A histidine sits near the end of a strand in the beta subunit of indolepyruvate oxidoreductase from Bacillota, the target of this 71-residue minibinder. That strand, a nearby loop and part of a helix make up most of the site. All structures and outcomes here are predictions drawn from modelled interfaces, and none is measured.

Target sequence, possibly one domain of the protein: MKPEQAVLNILLAGVGGQGIILAGKLLARVGITLGLDVKMSEIHGMAQRGGSVVTEIRMGPQVNSPLVERGQADFIMALEQLEAWRLIPYLKKGGTVVVSTQVLKPLPVITGKQEYPAGLAAKLSRAAGKAIILDAYGLAVAAGEPRAANVVLLGALLREMGVGEEEGLAALEAVVPARYLEKNKTAFLKGYNAVGIDYNTAG

Starting binder sequence: MKKRRIIIEPDPEKRVYTFTMEWNGQEIEFPLDVKDGETRDFFFSKNDGASMDVIVYLNEDGKIVIDIYED

Predicted starting complex, target first:
């Protein structure tokens, strides 16, 4: 932990029902446990099943506002590829994207008001300084908890942030009900350990 | 826990509201731009363990409500 370093700006995104709110709570808990100031903003819309969800998290030695300005995000974590793509204007030059391969079309796409773009993984890889793209749902299933893709991605995110796995495990113990804890720890570790090989479009 | 509520009549000529307040020795700010049927939640913490939750939404009269919960 480097208390005199710059503020980390993180965006979490997905569609409704993917557990972005829980991921935000866990990440905020990690920051608090590390002794950081944490400021977080999230939008809860009307019951938009399949609607976009975005959480902004800033953490550091001193943080006065939760807002992540355009071009300032160090990390974007997204449980759905289109949601990651929507946030690219916020990504800092050289910033990192951590994205699930899962495709969940949001309501505007389902109703025909918007098209789902082709080739999003490739677009994300070109736009980001580093892109971590993994099958978070498949890893969650392998952990025995299909609903834990958010926790799988959080593991990958914490690894990319340089945060030790013990910090993520402690956050899970503090936030997740005991009956779900062991499978969520497994899901977290599967994500954390999936980032052992640097993902790089140039190889 | 301490709760406060602030109600603001939106100004139709102003497209973006930012609310600024002092909390625990910090000047903090957060936006008030919220759509009907939405809420915005804000969480503020300090490394001394202090925390504050803020919930912003439009009430049935179309006024901006700011609910503040401090620990």
């Amino acid at each position: 932990m480097k208390p005199e370093q710059a503020v980390l700006n993180i965006l979490l995104a997905g569609v409704g029902g993917q557990g972005i709110i829980l991921a935000g709570k866990l990440l905020a808990r990690v920051g608090i446990t590390l002794g950081l100031d944490v400021k977080m903003s999230e939008i809860h819309g009307m019951a938009q099943r399949g609607g976009s969800v975005v959480t902004e998290i800033r953490m550091g030695p001193q943080v006065n506002s939760p807002l992540v300005e355009r071009g300032q995000a160090d990390f974007i974590m997204a449980l759905e590829q289109l949601e990651a793509w929507r946030l690219i204007p916020y990504l800092k030059k050289g910033g990192t994207v951590v994205v699930s391969t899962q495709v969940l079309k949001p309501l505007p796409v389902i109703t025909g008001k918007q098209e789902y773009p082709a080739g999003l993984a490739a677009k994300l890889s070109r736009a980001a300084g580093k892109a971590i793209i993994l099958d978070a749902y498949g890893l969650a299933v392998a952990a025995g908890e299909p609903r834990a893709a958010n926790v799988v991605l959080l593991g990958a995110l914490l690894r990319e942030m340089g945060v030790g796995e013990e910090e993520g495990l402690a956050a899970l113990e503090a936030v997740v009900p005991a009956r779900y804890l062991e499978k969520n720890k497994t899901a977290f570790l599967k994500g954390y350990n999936a980032v052992g090989i640097d993902y790089n479009t140039a190889g | 826990m301490k709760k406060r509520r602030i109600i603001i009549e939106p100004d139709p000529e102003k497209r973006v509201y930012t609310f600024t307040m002092e909390w625990n020795g910090q000047e903090i700010e957060f936006p008030l731009d919220v759509k009907d049927g939405e809420t915005r939640d804000f969480f503020f913490s300090k490394n001394d363990g202090a925390s504050m939750d803020v919930i912003v939404y439009l009430n049935e009269d179309g006024k901006i409500v700011i609910d503040i919960y401090e620990d």

The starting binder has no reliably predicted placement on the target. Each candidate is made from the best design so far, called the parent sequence, and is compared with it.

## Binder positions 29 and 56

The first candidate changes Glu29 to Tyr in the binder's third strand and Val56 to Ala in its fifth, and it ranks better. A defined complex now appears. Binder Tyr29 makes a backbone-to-backbone hydrogen bond with target Asn64, hydrogen bonds through its backbone to target Ser65, and rests against both loop residues. Binder Ala56 has no lasting contact with the target.

An aromatic ring plausibly covers this loop better than a charged, strongly hydrated glutamate, although the two changes arrive together and neither can take sole credit. Both enter the parent sequence.

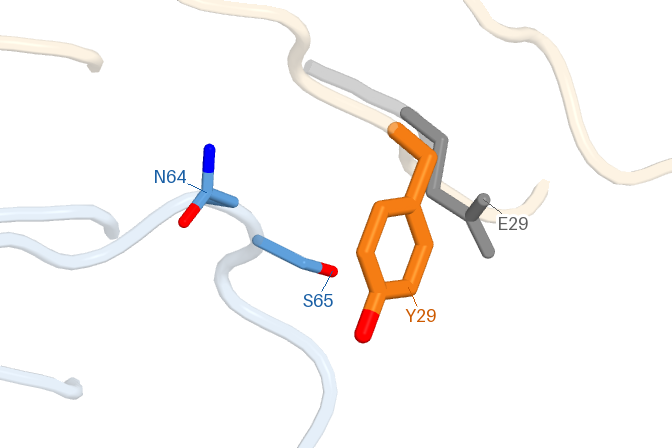
Binder Glu29 to Tyr beside target Asn64 and Ser65, with the old side chain in gray, the new one in orange and target residues in blue. Here and below, any dashes link polar atoms that lie close in one sampled model; the discussion ignores those that don't recur across predictions.

## Binder position 42

Changing Phe42 to Arg, in the binder's fourth strand, is expected to hurt badly. The phenylalanine lies against target Ser41 and Pro66, spanning the site's strand and loop, whereas the arginine candidate cannot be placed with confidence. The likely trouble is a charge forced into a closely packed spot, where neither serine nor proline can neutralize it. The parent sequence keeps Phe42.

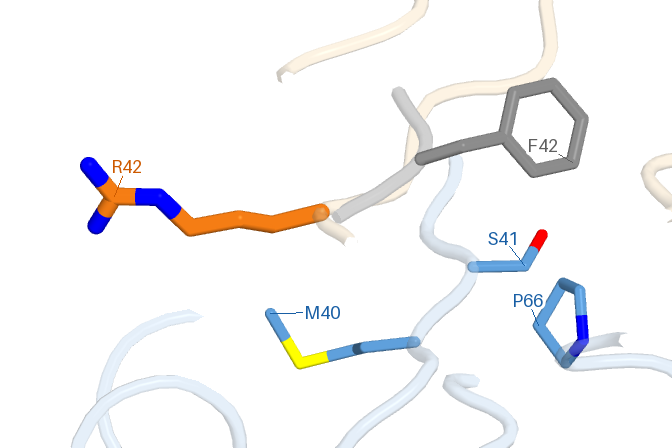
Binder Phe42 to Arg, overlaid on the parent sequence's pose, with target Met40, Ser41 and Pro66.

## Binder positions 41, 45 and 47

With Asp41 to Tyr and Ser45 to Asp in the fourth strand, plus Asn47 to Lys in the following loop, the modelled interaction gets much weaker. All three original residues touch the target. Binder Asp41 pairs backbones with target Glu42, despite their like charges, and both hydrogen bonds to and leans on target His44. Binder Ser45 sits against target Ile32 and hydrogen bonds with target Val38 and Lys39, while binder Asn47 meets target Gly35 and Asp37.

The candidate has no dependable pose, so the damage cannot be traced to one change. All three are dropped.

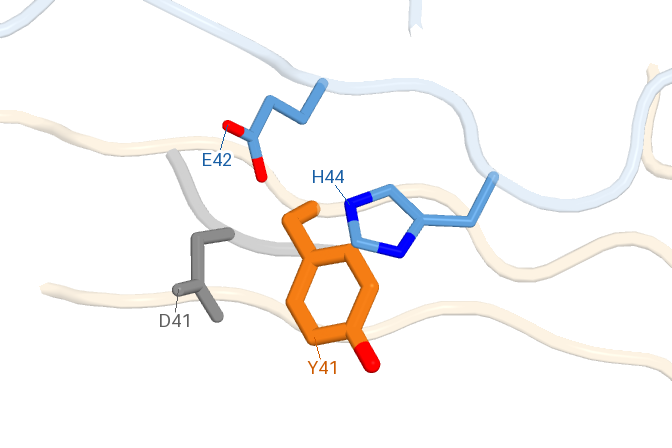
Binder Asp41 to Tyr, with target Glu42 and His44.

## Binder positions 22 and 42

Glu22 to Asp in the second strand, together with Phe42 to Met in the fourth, is expected to help. Binder position 22 has no steady contact in either form. Binder Met42 still touches target Ser41 but gives up the ring's contact with target Pro66. Packing also lapses between binder Phe30, Lys46 and Asn47 and target Pro66, Asp37 and Gly35, respectively.

These losses do not explain the gain. Methionine is uncharged and hydrophobic like phenylalanine, which may be why it is accepted where arginine is not. Both changes are carried forward.

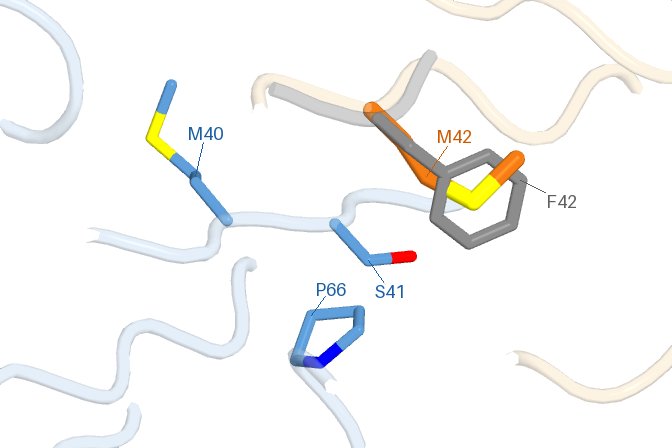
Binder Phe42 to Met among target Met40, Ser41 and Pro66.

## Binder positions 28 and 38

This candidate combines Ile28 to Met in the third strand with Glu38 to Lys in the fourth, and ranks worse. Binder Met28 keeps the contact with target Asn64 and adds target Lys39. Binder Lys38 reaches target His44 and Gly45 as well as Ile43, which the glutamate already touches. Meanwhile, binder Gln26 loses its hydrogen bond to target Lys39.

That loss, or the charge reversal at binder position 38, may outweigh the added packing. Touching more of the target does not guarantee a better prediction, and the parent sequence stays as it is.

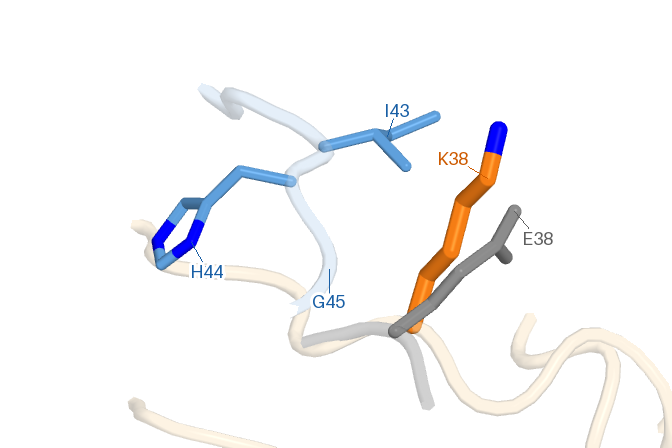
Binder Glu38 to Lys alongside target Ile43, His44 and Gly45.

## Binder position 51

The modelled interaction gets stronger with Ser51 to Thr, a lone change in the fifth strand. Neither side chain holds a contact with the target. Elsewhere, binder Ile28 settles against target Lys39 and binder Phe30 regains target Pro66, while binder Gln26 loses a hydrogen bond to the backbone of target Val63.

Threonine's branched side chain favors strands, so it may act indirectly by steadying the binder's sheet. Thr51 joins the parent sequence.

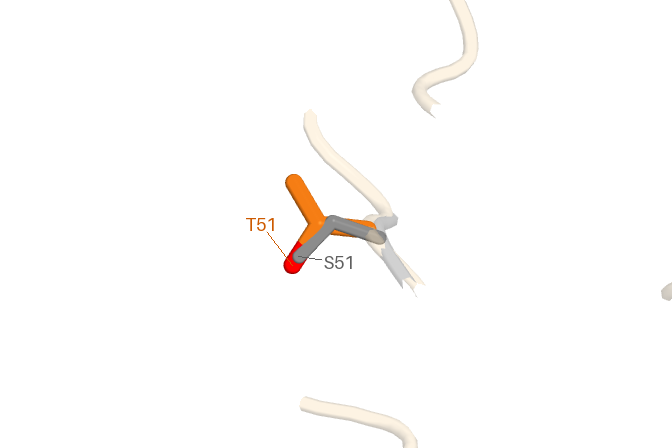
Binder Ser51 to Thr, with no target residue near enough to draw.

## Binder positions 26 and 45

Pairing Gln26 to Tyr in the third strand with Ser45 to Asp in the fourth ranks far worse. Binder Tyr26 trades the glutamine's hydrogen bonds to target Asp37 and Lys39 for packing against target Gln62. Binder Asp45 keeps the main-chain hydrogen bonds and the contact with target Ile32, but lacks the serine's side-chain bond to the backbone of target Val38. Binder Ile28, Phe43 and Asn47 also lose contacts with target Lys39, Ala28 and Asp37, respectively.

Serine can donate a hydrogen bond and charged aspartate cannot, which may matter so close to the target's backbone. Either change could be responsible, and neither is kept.

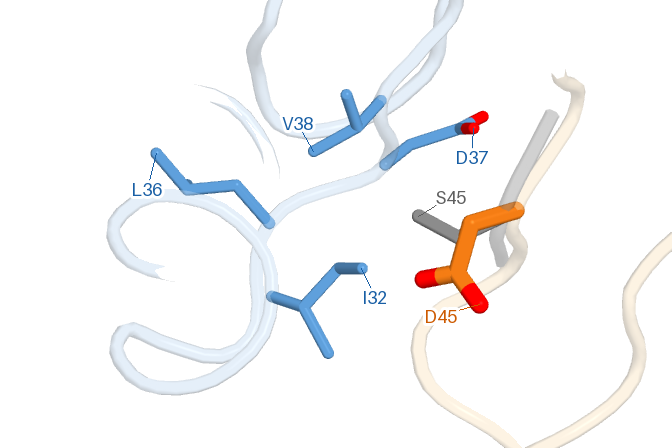
Binder Ser45 to Asp, with target Ile32, Leu36, Asp37 and Val38.

## Binder positions 26 and 40

Gln26 to Ala, combined with Arg40 to Glu in the fourth strand, is expected to hurt greatly. In the parent sequence, binder Arg40 hydrogen bonds to target Ser41, lies along target Ile43 and forms a salt bridge with target Glu56. The candidate yields no trustworthy complex.

Glutamate would presumably turn that salt bridge into a repulsion, and alanine cannot supply the side-chain hydrogen bonds of binder Gln26 to target Asp37 and Lys39. The effects cannot be separated, and both changes are discarded.

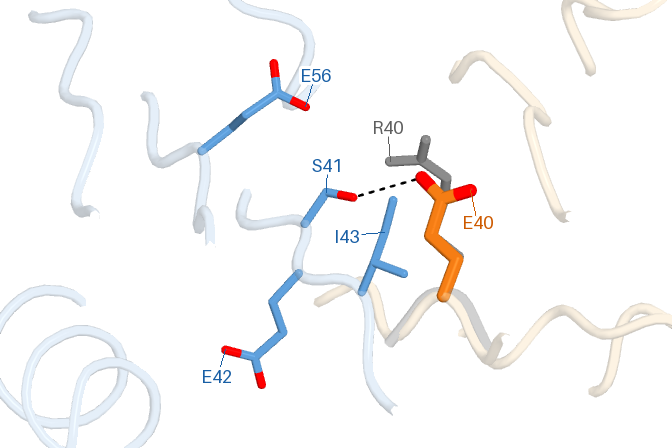
Binder Arg40 to Glu, with target Ser41, Glu42, Ile43 and Glu56.

## Binder position 8

Ile8 to Met, in the first strand, leaves the ranking about level. Neither residue engages the target steadily, and exchanging one hydrophobic side chain for another here probably disturbs little. The parent sequence retains Ile8.

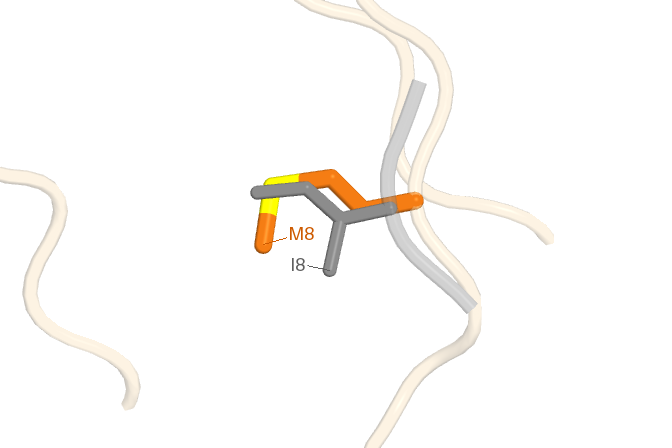
Binder Ile8 to Met, with no target residue within drawing range.

## Binder positions 41 and 60

After Asp41 to Phe in the fourth strand and Glu60 to Asp in a loop, the modelled interaction gets far weaker. No convincing pose remains. Binder Glu60 has no regular target contact to lose, whereas binder Asp41 has a hydrogen bond to target His44 that a phenyl ring cannot reproduce.

Both candidates with an aromatic residue at binder position 41 lose their placement. This suggests a preference for a small polar partner beside the histidine, though neither tests it alone. The parent sequence is unchanged.

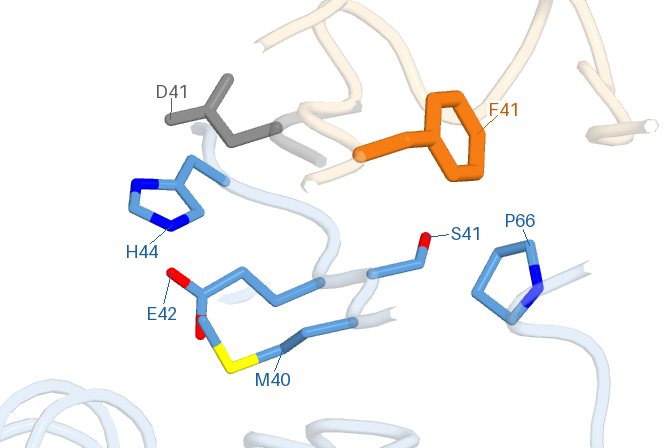
Binder Asp41 to Phe, superimposed on the parent sequence's pose, with target Met40, Ser41, Glu42, His44 and Pro66.

## Binder positions 17, 50 and 60

A candidate with two loop changes, Tyr17 to Gln and Glu60 to Asp, and with Ala50 to Asp in the fifth strand, ranks better. None of these positions has a persistent target contact before or after. Binder Pro31 gains packing against target Pro66 and binder Ile28 loses it against target Lys39, an exchange that does not clearly account for the result.

All three changes pass into the parent sequence. The tolerance of binder Asp60 here also points toward Phe41 as the previous candidate's problem.

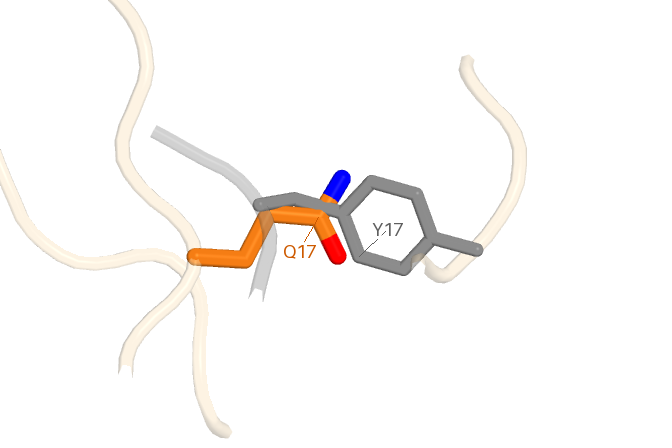
Binder Tyr17 to Gln, with no target residue close enough to show.

## Binder positions 30 and 37

Phe30 to Val in the third strand and Gly37 to Glu in a loop are together expected to hurt severely. Binder Phe30 normally rests on target Pro66, and binder Gly37 just grazes target His44, Gly45 and Met46. With the changes, the binder's position becomes uncertain.

Aromatic rings stack well against proline, and valine may be too short to reach it. Glutamate might also crowd the target or strain a turn that relies on glycine. The cause stays unresolved, and neither change is adopted.

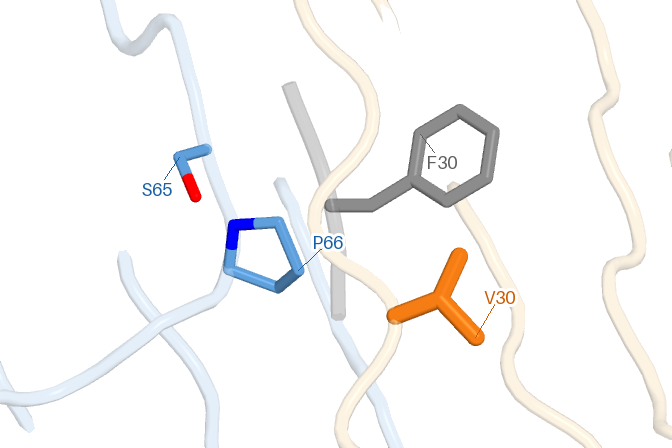
Binder Phe30 to Val, laid over the parent sequence's pose, with target Ser65 and Pro66.

## Binder position 46

On its own, Lys46 to Gly at the end of the fourth strand ranks far worse. The lysine only brushes target Leu36 and Asp37, and the glycine still brushes Asp37. The clearer losses lie elsewhere: binder Asn47 no longer packs against target Leu36 or hydrogen bonds to the backbone of target Pro61, and binder Pro31 parts from target Pro66.

Glycine's flexibility probably loosens the strand end that positions binder Asn47, so even a residue with little contact can matter. Lys46 stays.

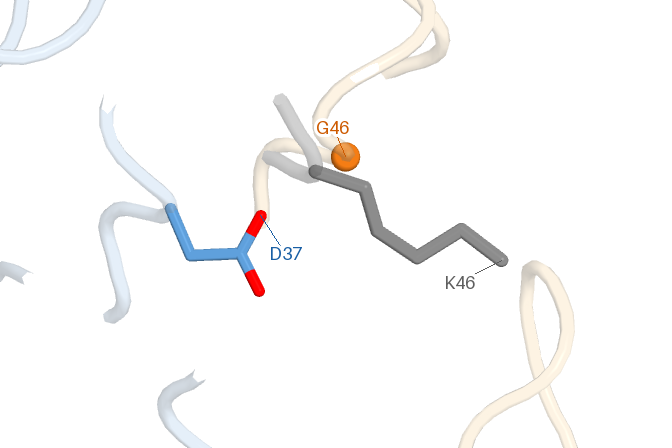
Binder Lys46 to Gly near target Asp37.

## Binder positions 16 and 56

Val16 to Ile in a loop, with Ala56 to Val restoring the starting residue, makes little predicted difference. Binder Val16 has a glancing contact with target Leu67 that isoleucine does not sustain, and binder position 56 remains out of steady contact. Binder Met42 gains target Met40, while binder Pro31, Phe43 and Asn47 lose packing with target Pro66, Ala28 and Leu36, respectively.

The even result hints that Tyr29 matters more than Ala56 in the first candidate. The parent sequence takes neither change.

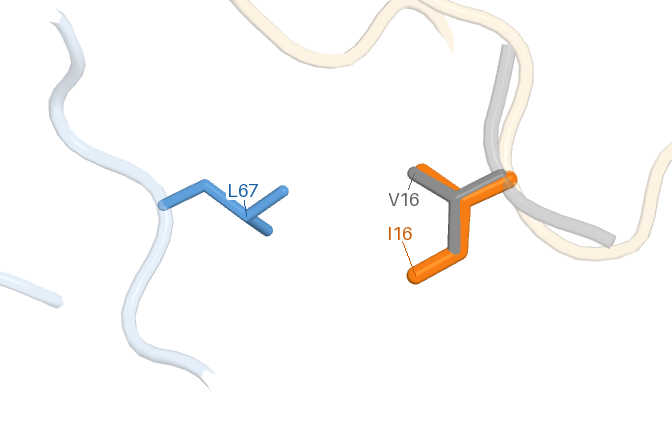
Binder Val16 to Ile near target Leu67.

## Binder position 29

The modelled interaction gets weaker with Tyr29 to His. Binder His29 preserves the backbone hydrogen bonds to target Asn64 and Ser65 but no longer packs against either residue. Because this change stands alone, it supports the inference that tyrosine's larger ring contributes by covering the loop. Tyr29 is retained.

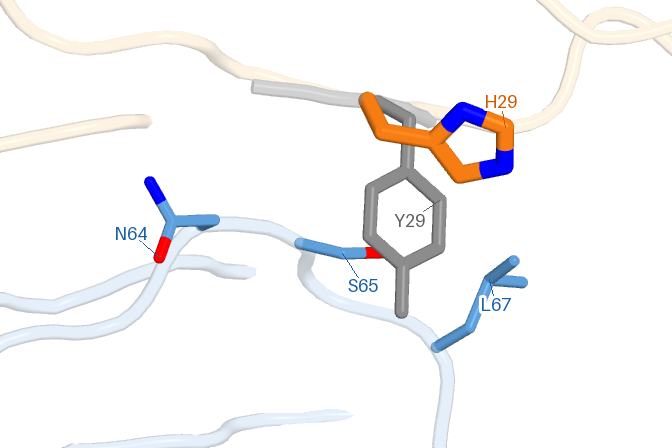
Binder Tyr29 to His, with target Asn64, Ser65 and Leu67.

## What the predictions favor

The best design overall is the candidate that introduces Gln17, Asp50 and Asp60, inheriting Asp22, Tyr29, Met42, Thr51 and Ala56. It ranks far better than the start and has a confidently predicted interface.

Final binder sequence: MKKRRIIIEPDPEKRVQTFTMDWNGQEIYFPLDVKDGETRDMFFSKNDGDTMDVIAYLNDDGKIVIDIYED

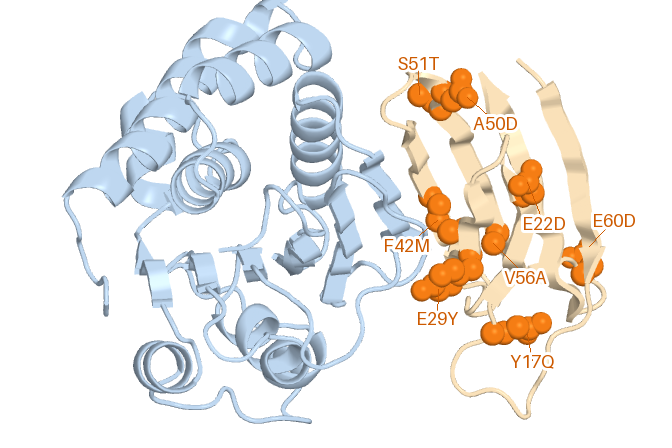
The whole final complex, with the target in pale blue, the binder in pale orange and side chains that differ from the start as orange spheres.

The predictions favor a binder that pairs edge to edge with the target's strand. Binder Thr39, Asp41, Phe43 and Ser45 make backbone hydrogen bonds with target His44, Glu42, Met40 and Val38, respectively, and Phe43 also lies against Ala28 and Ile32 of the target's helix. Binder position 42 suits an uncharged hydrophobic residue such as methionine or phenylalanine. Combined changes suggest keeping a positive side chain at binder position 40 for target Glu56, a small hydrogen-bonding one at 41 for target His44, and a small hydroxyl at 45 for the backbone of target Val38.

The binder's third strand covers the target's loop. Here the predictions favor a large aromatic ring at binder position 29 against target Asn64 and Ser65. Less certainly, they favor binder Phe30 against target Pro66 and a polar amide at binder position 26 for target Asp37 and Lys39. Away from the interface, threonine is preferred to serine at binder position 51.

The clearest things to avoid in the binder are arginine at 42, glycine at 46 and, less severely, histidine at 29. Aromatic residues at 41, acidic residues at 40 or 45, and replacements for Gln26, Phe30 or Gly37 are also suspect, though each is predicted to hurt only in candidates that carry other changes.